# Substitutions in an antibody Fv designed against ribosome-binding factor A

The target was ribosome-binding factor A from Alphaproteobacteria.

Target sequence: MKRNIKEPSSRQLKVGENLRKAISFLLQNHSFHNPIIDKSSILVSEVKISPDLSNASVYISTLGGLNNSQELIYALNNSFKPLKGPLTRELKLRRAPNLTFMLDDSFERQVYIDNLIENAKK

Starting Fv, numbered sequentially along each chain: VH: QVQLQQSGAELARPGASVKLSCKASGYTFTRYEMNWVKQRTGQGLEWIGEIQPFFGIIYYNEKFKGKATLTADKSSSTAYMQLSSLTSEDSAVYFCTRPGELERRPRGGFGYWGQGTLVTVSA VL: QAVVTQESALTTSPGETVTLTCRSSTGAVTDGNFANWVQEKPDHLFTGLIGGTNKRLPGVPARFSGSLIGDKAALTITGAQTEDEAIYFCALQLGDDWVFGGGTKLTVL

Predicted complex (target, then binder):
Amino acid sequence: MKRNIKEPSSRQLKVGENLRKAISFLLQNHSFHNPIIDKSSILVSEVKISPDLSNASVYISTLGGLNNSQELIYALNNSFKPLKGPLTRELKLRRAPNLTFMLDDSFERQVYIDNLIENAKK
Amino acid sequence: QVQLQQSGAELARPGASVKLSCKASGYTFTRYEMNWVKQRTGQGLEWIGEIQPFFGIIYYNEKFKGKATLTADKSSSTAYMQLSSLTSEDSAVYFCTRPGELERRPRGGFGYWGQGTLVTVSA
Amino acid sequence: QAVVTQESALTTSPGETVTLTCRSSTGAVTDGNFANWVQEKPDHLFTGLIGGTNKRLPGVPARFSGSLIGDKAALTITGAQTEDEAIYFCALQLGDDWVFGGGTKLTVL
Repeated sequence: MKRNIKEPSSRQLKVGENLRKAISFLLQNHSFHNPIIDKSSILVSEVKISPDLSNASVYISTLGGLNNSQELIYALNNSFKPLKGPLTRELKLRRAPNLTFMLDDSFERQVYIDNLIENAKK
Repeated sequence: QVQLQQSGAELARPGASVKLSCKASGYTFTRYEMNWVKQRTGQGLEWIGEIQPFFGIIYYNEKFKGKATLTADKSSSTAYMQLSSLTSEDSAVYFCTRPGELERRPRGGFGYWGQGTLVTVSA
Repeated sequence: QAVVTQESALTTSPGETVTLTCRSSTGAVTDGNFANWVQEKPDHLFTGLIGGTNKRLPGVPARFSGSLIGDKAALTITGAQTEDEAIYFCALQLGDDWVFGGGTKLTVL
């Protein structure tokens, strides 16, 4: 039975938060053997999961900005494809959701904040 | 204190298998990869592979695929390496080693080392 | 196949500054290769010194520093001490692999 799209179910919220924590853990504690990812300071803002738990949108931001944001997103999407199985097993999910990485809507605000930090070093 | 305590020396015949262990203490085991490194007399160091213990994600040096099998047991904070189909070329000291602490995040590496396990394959 | 090359041996004196280098056959060494420096003392006593090109590990003396010089990773010992006599390995992340150099034997006379 499908749930109302406007209000996520309790299971959607729990799976989304568990995914956010697990993905954040990997980004902080795992070498992806990919310099674009491994040199970046990546924050996971939110994970939105579909009502049927089959698709997850992973919203990220970076400190200091990244001129090649499309390249980073491509690298993340590729690097996490083989990790769906391990993530599914650790989170005890029946089946792995498809992960799609996206830039956070507040990216411009992030750049503005970073510029304020740099100017304060005077 | 980070400590990596490795299992004792192994004496094996050609064709056998051995399983080496590396018990970690003094840190959160699942937060860092565990690397394995081979040292033969006169050959320097060879990276065998690494395992991320939380998810069981493994990278192998191509030269050791089929020779080495890495596993980890989160409940005992112990990493394992099994060496199969032993030959005299496998006689070496084997080390487990973990990355050092970096300000932003671990990036892999060889910061803390176990004491090594001698494996001798007698012909 | 990638090769990481180090000086085979260097000699220095107490108080002198010595620099060890680490070169990759695949091209210039960058921060994306995450250079590591490891010290080996007698009886297989290994100690990590530097990771991520220039990040000194906790407890490592300040006389050890890591950098990039030209196309190479470098370990500099400023004010070498007799206890620094050891073999020094570098390791570079090249693709999916870590590759160790052959090691530099540093003699302090």

Structures and outcomes were computed rather than measured, with each effect taken from a comparison of predicted interfaces.

## Trial 1: heavy I57V and light F34H

Upon heavy I57V and light F34H, the complex was predicted to form less readily than with the starting design, which remained the reference. Heavy I57 in CDR-H2 had rested against target L26, H30 and L83, and light F34 in CDR-L1 against target D38 and K39. The variant could not be placed reliably. Both substitutions removed nonpolar surface, so either may have loosened the fit.

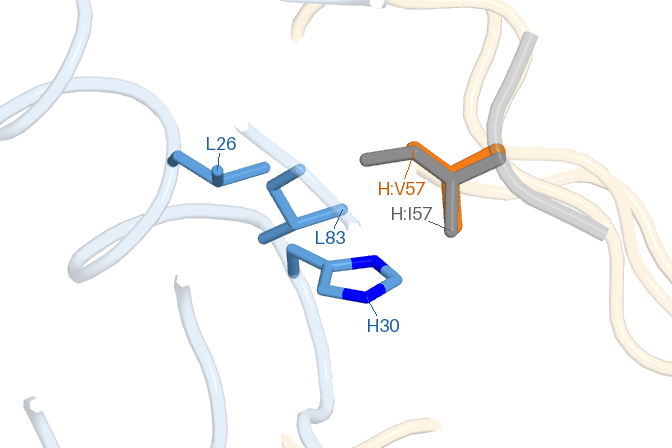
Heavy I57V, with the old side chain in gray, the new one in orange, and target L26, H30 and L83 in blue. Only one of the repeated predictions is pictured each time, with dashes for its possible hydrogen bonds; the text counts only contacts that most of the models share.

## Trial 2: heavy E33Y

With the reference as the baseline, heavy E33Y lowered predicted affinity and was dropped. The CDR-H1 glutamate had hydrogen-bonded to the backbone of target S31. No dependable binding geometry emerged with tyrosine, but a bulky neutral ring was plausibly a poor replacement for a carboxylate beside the target's main chain.

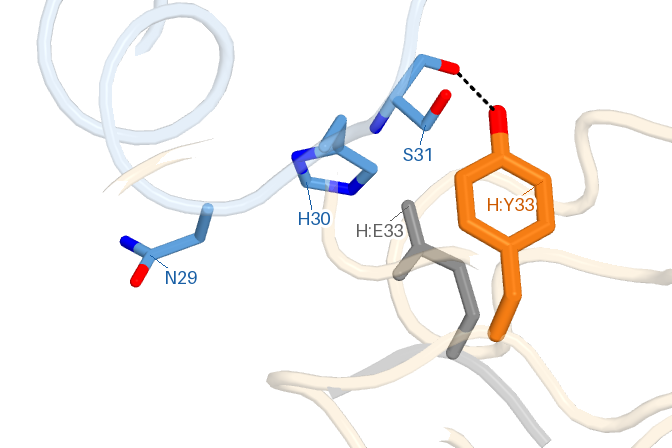
Heavy E33Y beside target N29, H30 and S31.

## Trial 3: heavy F54R

Heavy F54R was tried; modelled binding rose sharply, and the variant became the reference. In CDR-H2, phenylalanine had lain against target F25 and E90. Arginine kept the F25 contact and formed a salt bridge with E90, while heavy Y59 lost its hydrogen bond to the target F32 backbone. Arginine probably suited this mixed patch because it can lie along an aromatic ring while pairing with a neighbouring acid.

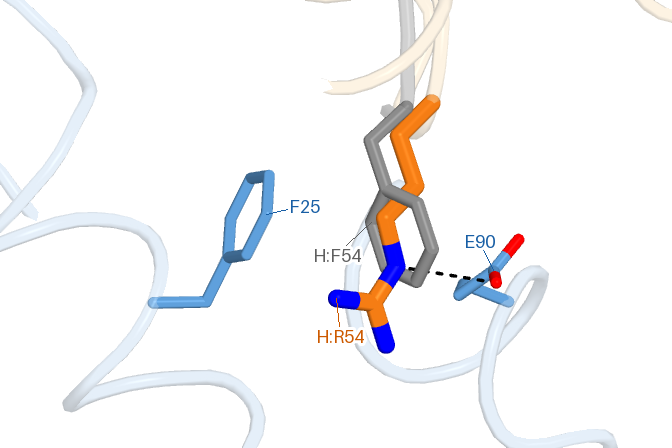
Heavy F54R with target F25 and E90.

## Trial 4: heavy F55V and Y59V

Upon heavy F55V and Y59V, both in CDR-H2, the complex was predicted to form far less readily, and neither was kept. Heavy F55 had filled a largely hydrophobic site made by target helix residues A22, F25, L26, P86, L87 and E90. Heavy Y59 had covered target loop residues H30, F32 and H33. The variant's placement was uncertain. Valine may have been too short at either position.

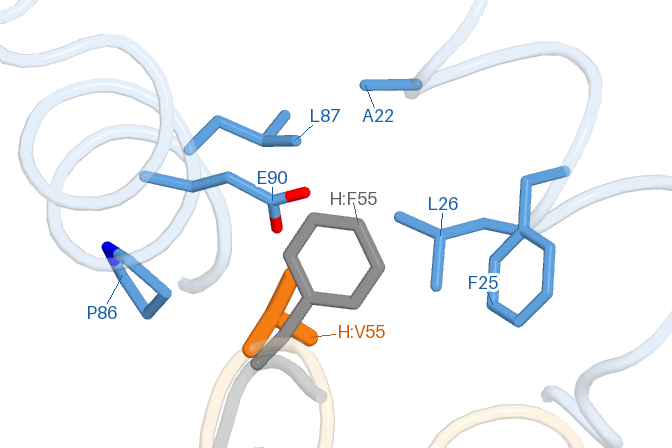
Heavy F55V among target A22, F25, L26, P86, L87 and E90.

## Trial 5: heavy F55S

Against the reference, heavy F55S greatly lowered predicted affinity and was discarded. Where phenylalanine had sat against the helices, serine only grazed target H30, L83, P86 and R89. Heavy E33 lost its hydrogen bonds to target H30 and S31, and heavy I57 left target L26. New hydrogen bonds from heavy Q52 and light Q93 apparently could not make up for the missing ring and its hydrophobic packing.

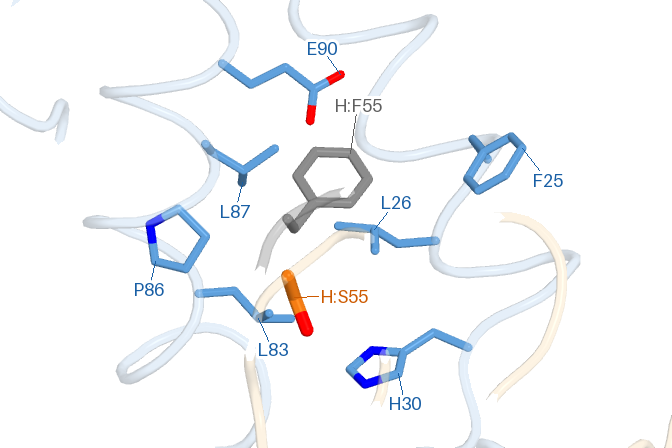
Heavy F55S with target F25, L26, H30, L83, P86, L87 and E90.

## Trial 6: heavy R107K

Heavy R107K was tried in CDR-H3; computed binding rose, making this the new reference. Arginine had leaned on target D38 and hydrogen-bonded to its backbone. Lysine formed a salt bridge with D38, touched target S31, and hydrogen-bonded to the backbones of target L27 and H30. Its compact ammonium group may have fitted among these carbonyls better than the broad guanidinium.

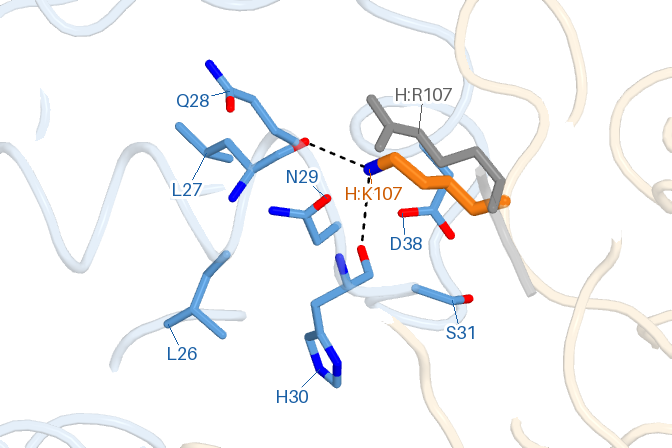
Heavy R107K near target L27, H30, S31 and D38.

## Trial 7: heavy F55W and G108H

Upon heavy F55W and G108H, the complex was expected to form much less readily, so the reference stood. Tryptophan met the same target residues as phenylalanine. In CDR-H3, histidine pressed against target S31 and D38, where glycine had only brushed S31. Heavy K74 lost its salt bridge to target E90, and heavy K107 lost its hold on target H30 and S31. Either larger side chain could have displaced its neighbours.

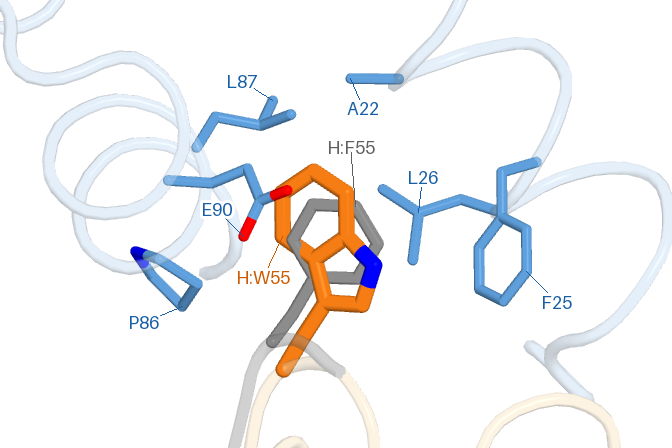
Heavy F55W among target A22, F25, L26, P86, L87 and E90.

## Trial 8: heavy E33D and light D96K

Relative to the reference, heavy E33D with light D96K raised predicted affinity, and both were carried forward. Aspartate preserved the hydrogen bonds to target H30 and the S31 backbone. Light K96 in CDR-L3 still bonded to target H33 through its own backbone. Heavy R31 gained packing against target N29, and heavy Q52 against target L26. Meanwhile, heavy K107 lost its salt bridge to target D38, and heavy Y59 a hydrogen bond to target H30. These mixed shifts did not clearly explain the gain or single out either substitution.

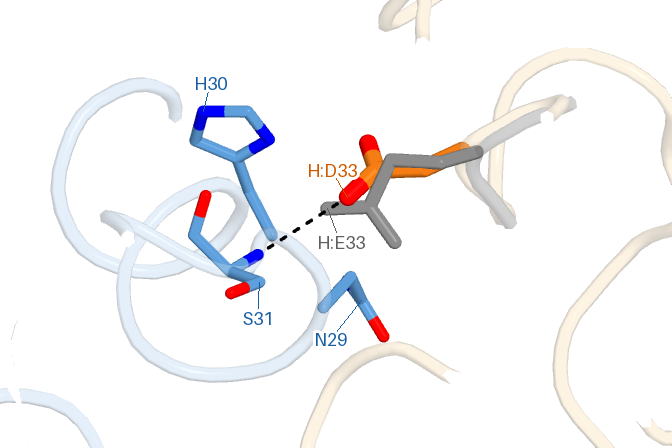
Heavy E33D beside target N29, H30 and S31.

## Trial 9: heavy Y59F

Heavy Y59F was tried; modelled binding held steady, and tyrosine was retained. Phenylalanine covered target H30, F32 and H33 just as tyrosine had, suggesting that the hydroxyl added little against this loop.

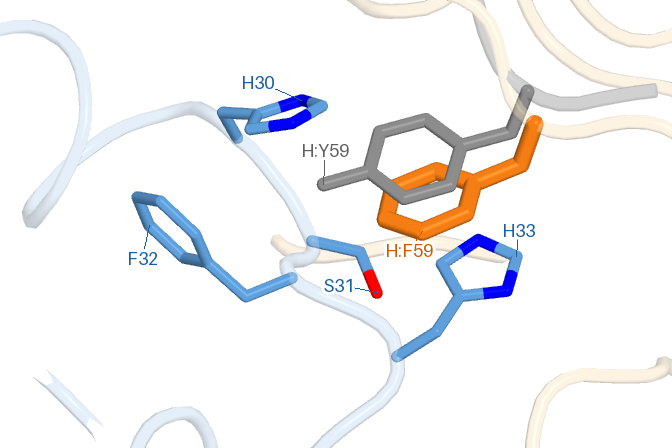
Heavy Y59F alongside target H30, S31, F32 and H33.

## Trial 10: heavy Y59F and R105K

Upon heavy Y59F and R105K, the complex was predicted to form about as readily, leaving the reference unchanged. The ring at heavy 59 again kept its contacts. In CDR-H3, heavy R105 had lain along target K39 and S40, hydrogen-bonding to their backbones. Lysine kept the S40 bond and shifted toward target S41, apparently an even exchange.

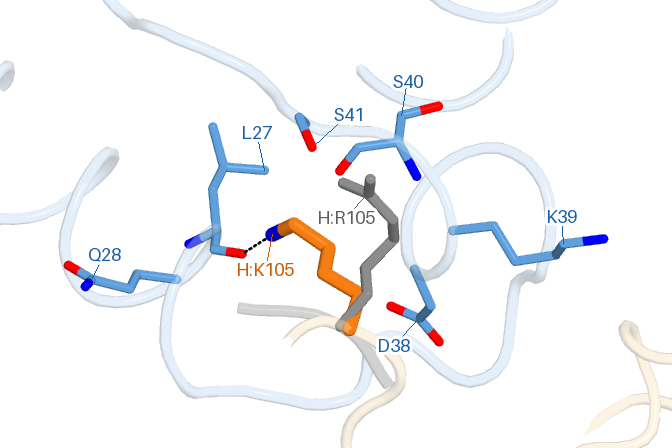
Heavy R105K near target D38, K39, S40 and S41.

## Trial 11: heavy R31T and R105K

Compared with the reference, heavy R31T and R105K kept predicted affinity near baseline and were not adopted. Heavy R31 in CDR-H1 had rested on target N29, whereas threonine only skimmed target F25 and N29. Heavy K105 stayed against target K39 and S40 without the backbone hydrogen bonds, and heavy Q52 left target L26. The lost contacts therefore seemed to contribute little.

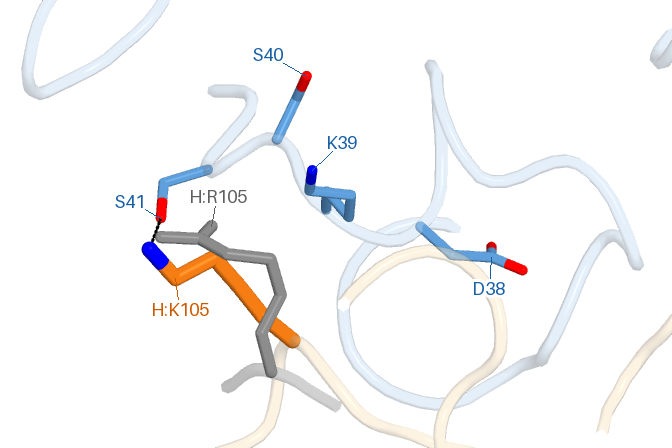
Heavy R105K with target D38, K39, S40 and S41.

## Trial 12: heavy Y59N and light G32R

Heavy Y59N and light G32R were tried; computed binding stayed about level, and the reference remained. Asparagine gave up most of the ring's contact with target H30, F32 and H33. In CDR-L1, arginine settled against target P35 and K39, which glycine had hardly reached. A gain may have offset a loss, or both changes may have mattered little.

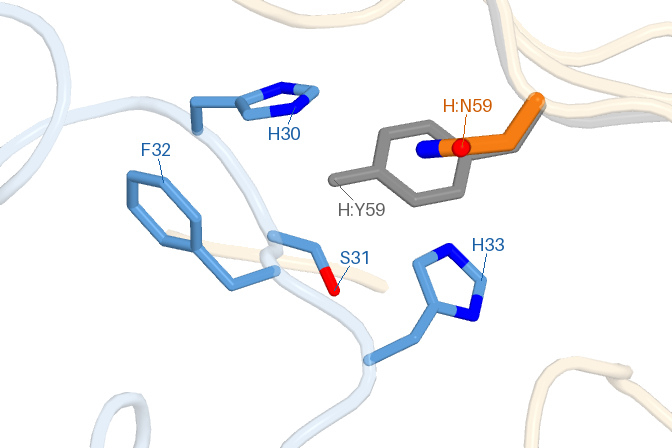
Heavy Y59N alongside target H30, S31, F32 and H33.

## Trial 13: light K55R

Upon light K55R, the complex was expected to form about as readily, and the substitution was set aside. Neither side chain at this CDR-L2 position made lasting contact with the target, and the charge was conserved, which probably accounted for the result.

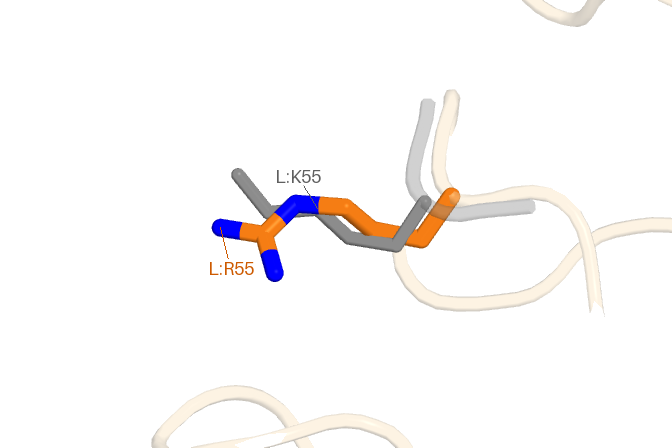
Light K55R, with no target residue close enough to be drawn.

## Trial 14: heavy R31T

With the reference as the baseline, heavy R31T alone left predicted affinity about the same and was not kept. This time threonine took over arginine's packing against target N29, and heavy Y59 gained a hydrogen bond to target H30. A long, charged side chain seemed unnecessary at heavy 31.

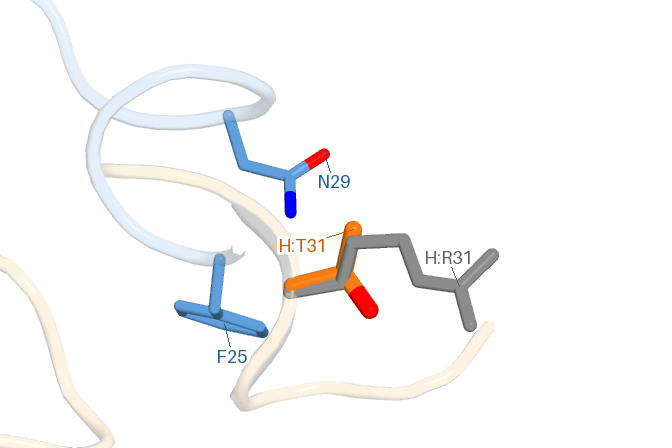
Heavy R31T beside target F25 and N29.

## Trial 15: heavy D33F and K107V

Heavy D33F and K107V were tried; modelled binding dropped steeply, and both were rejected. Phenylalanine touched target S31 but could not replace aspartate's hydrogen bonds to target H30 and S31. Valine had no stable contact, whereas lysine had bonded to the target L27 backbone and lain along Q28, H30 and S31. Heavy Q52, R54 and F55 also lost some packing. Removing polar partners from this stretch was a likely cause, though each substitution's share was unresolved.

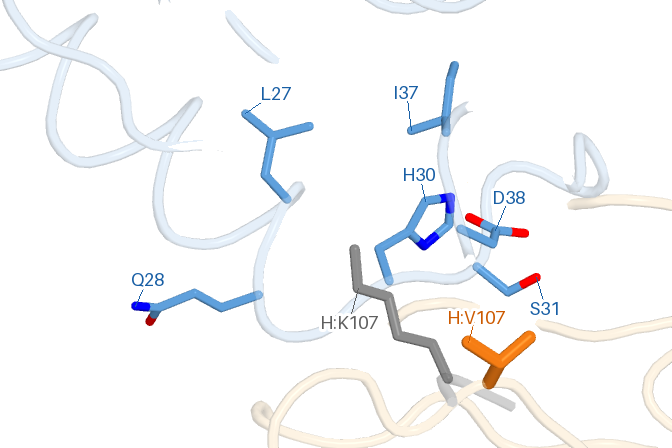
Heavy K107V with target L27, Q28, H30, S31, I37 and D38.

## Trial 16: heavy R105K

Upon heavy R105K alone, the complex was predicted to form about as readily, so arginine stayed. Lysine lost the backbone hydrogen bonds to target K39 and S40 and made only glancing contacts. Heavy K107 moved its hydrogen bond from the backbone of target L27 to that of D38, and heavy P106 met target N29. CDR-H3 appeared to have several comparable arrangements against this surface.

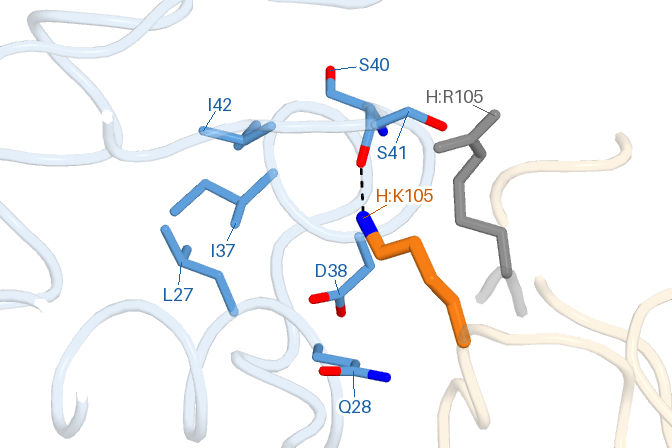
Heavy R105K near target L27, Q28, I37, D38 and S40.

## Trial 17: heavy R104Y

Against the reference, heavy R104Y kept predicted affinity near baseline and was not carried forward. This CDR-H3 arginine had scarcely reached target Q28, and tyrosine found no consistent partner, suggesting a peripheral position. Heavy Y59 gained a hydrogen bond to target H30, and heavy K107 a contact with target N29, without evident benefit.

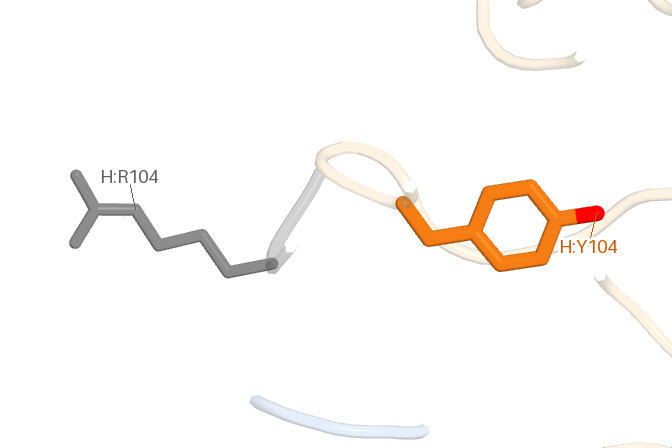
Heavy R104Y, with the old binder laid onto the new pose and no target residue close enough to be drawn.

## The final design

The best design was the reference set in trial 8, carrying heavy E33D, F54R and R107K with light D96K. It was predicted to bind far better than the starting design, and its interface was modelled with confidence.

Final Fv: VH: QVQLQQSGAELARPGASVKLSCKASGYTFTRYDMNWVKQRTGQGLEWIGEIQPRFGIIYYNEKFKGKATLTADKSSSTAYMQLSSLTSEDSAVYFCTRPGELERRPKGGFGYWGQGTLVTVSA VL: QAVVTQESALTTSPGETVTLTCRSSTGAVTDGNFANWVQEKPDHLFTGLIGGTNKRLPGVPARFSGSLIGDKAALTITGAQTEDEAIYFCALQLGKDWVFGGGTKLTVL

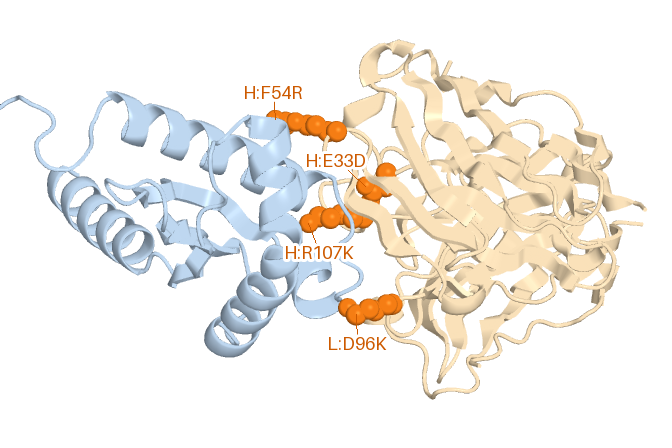
The whole final complex, with the target in pale blue, the binder in pale orange, and side chains that differ from the start as orange spheres.

## What the predictions favored

At the target's helices, the predictions favored phenylalanine at heavy 55, seated against target A22, F25, L26, P86 and L87. Beside it they favored arginine at heavy 54, packing against target F25 and pairing with E90, which framework heavy K74 also engaged.

From target L27 to S31, they favored polar side chains able to reach the backbone: lysine at heavy 107 and an acid at heavy 33. Aspartate's advantage over glutamate was seen only together with light D96K. Target H33 was held by heavy W47 and E50 and light Q93, which were never varied. Heavy 31, 104 and 105 and light 55 tolerated the replacements tried, and heavy 59 did not need its hydroxyl.

The predictions argued against serine at heavy 55 and tyrosine at heavy 33. On the evidence of paired substitutions only, they also disfavored valines at heavy 55 and 59, extra bulk at heavy 55 and 108, nonpolar residues at heavy 33 and 107, and reduced nonpolar surface at heavy 57 and light 34.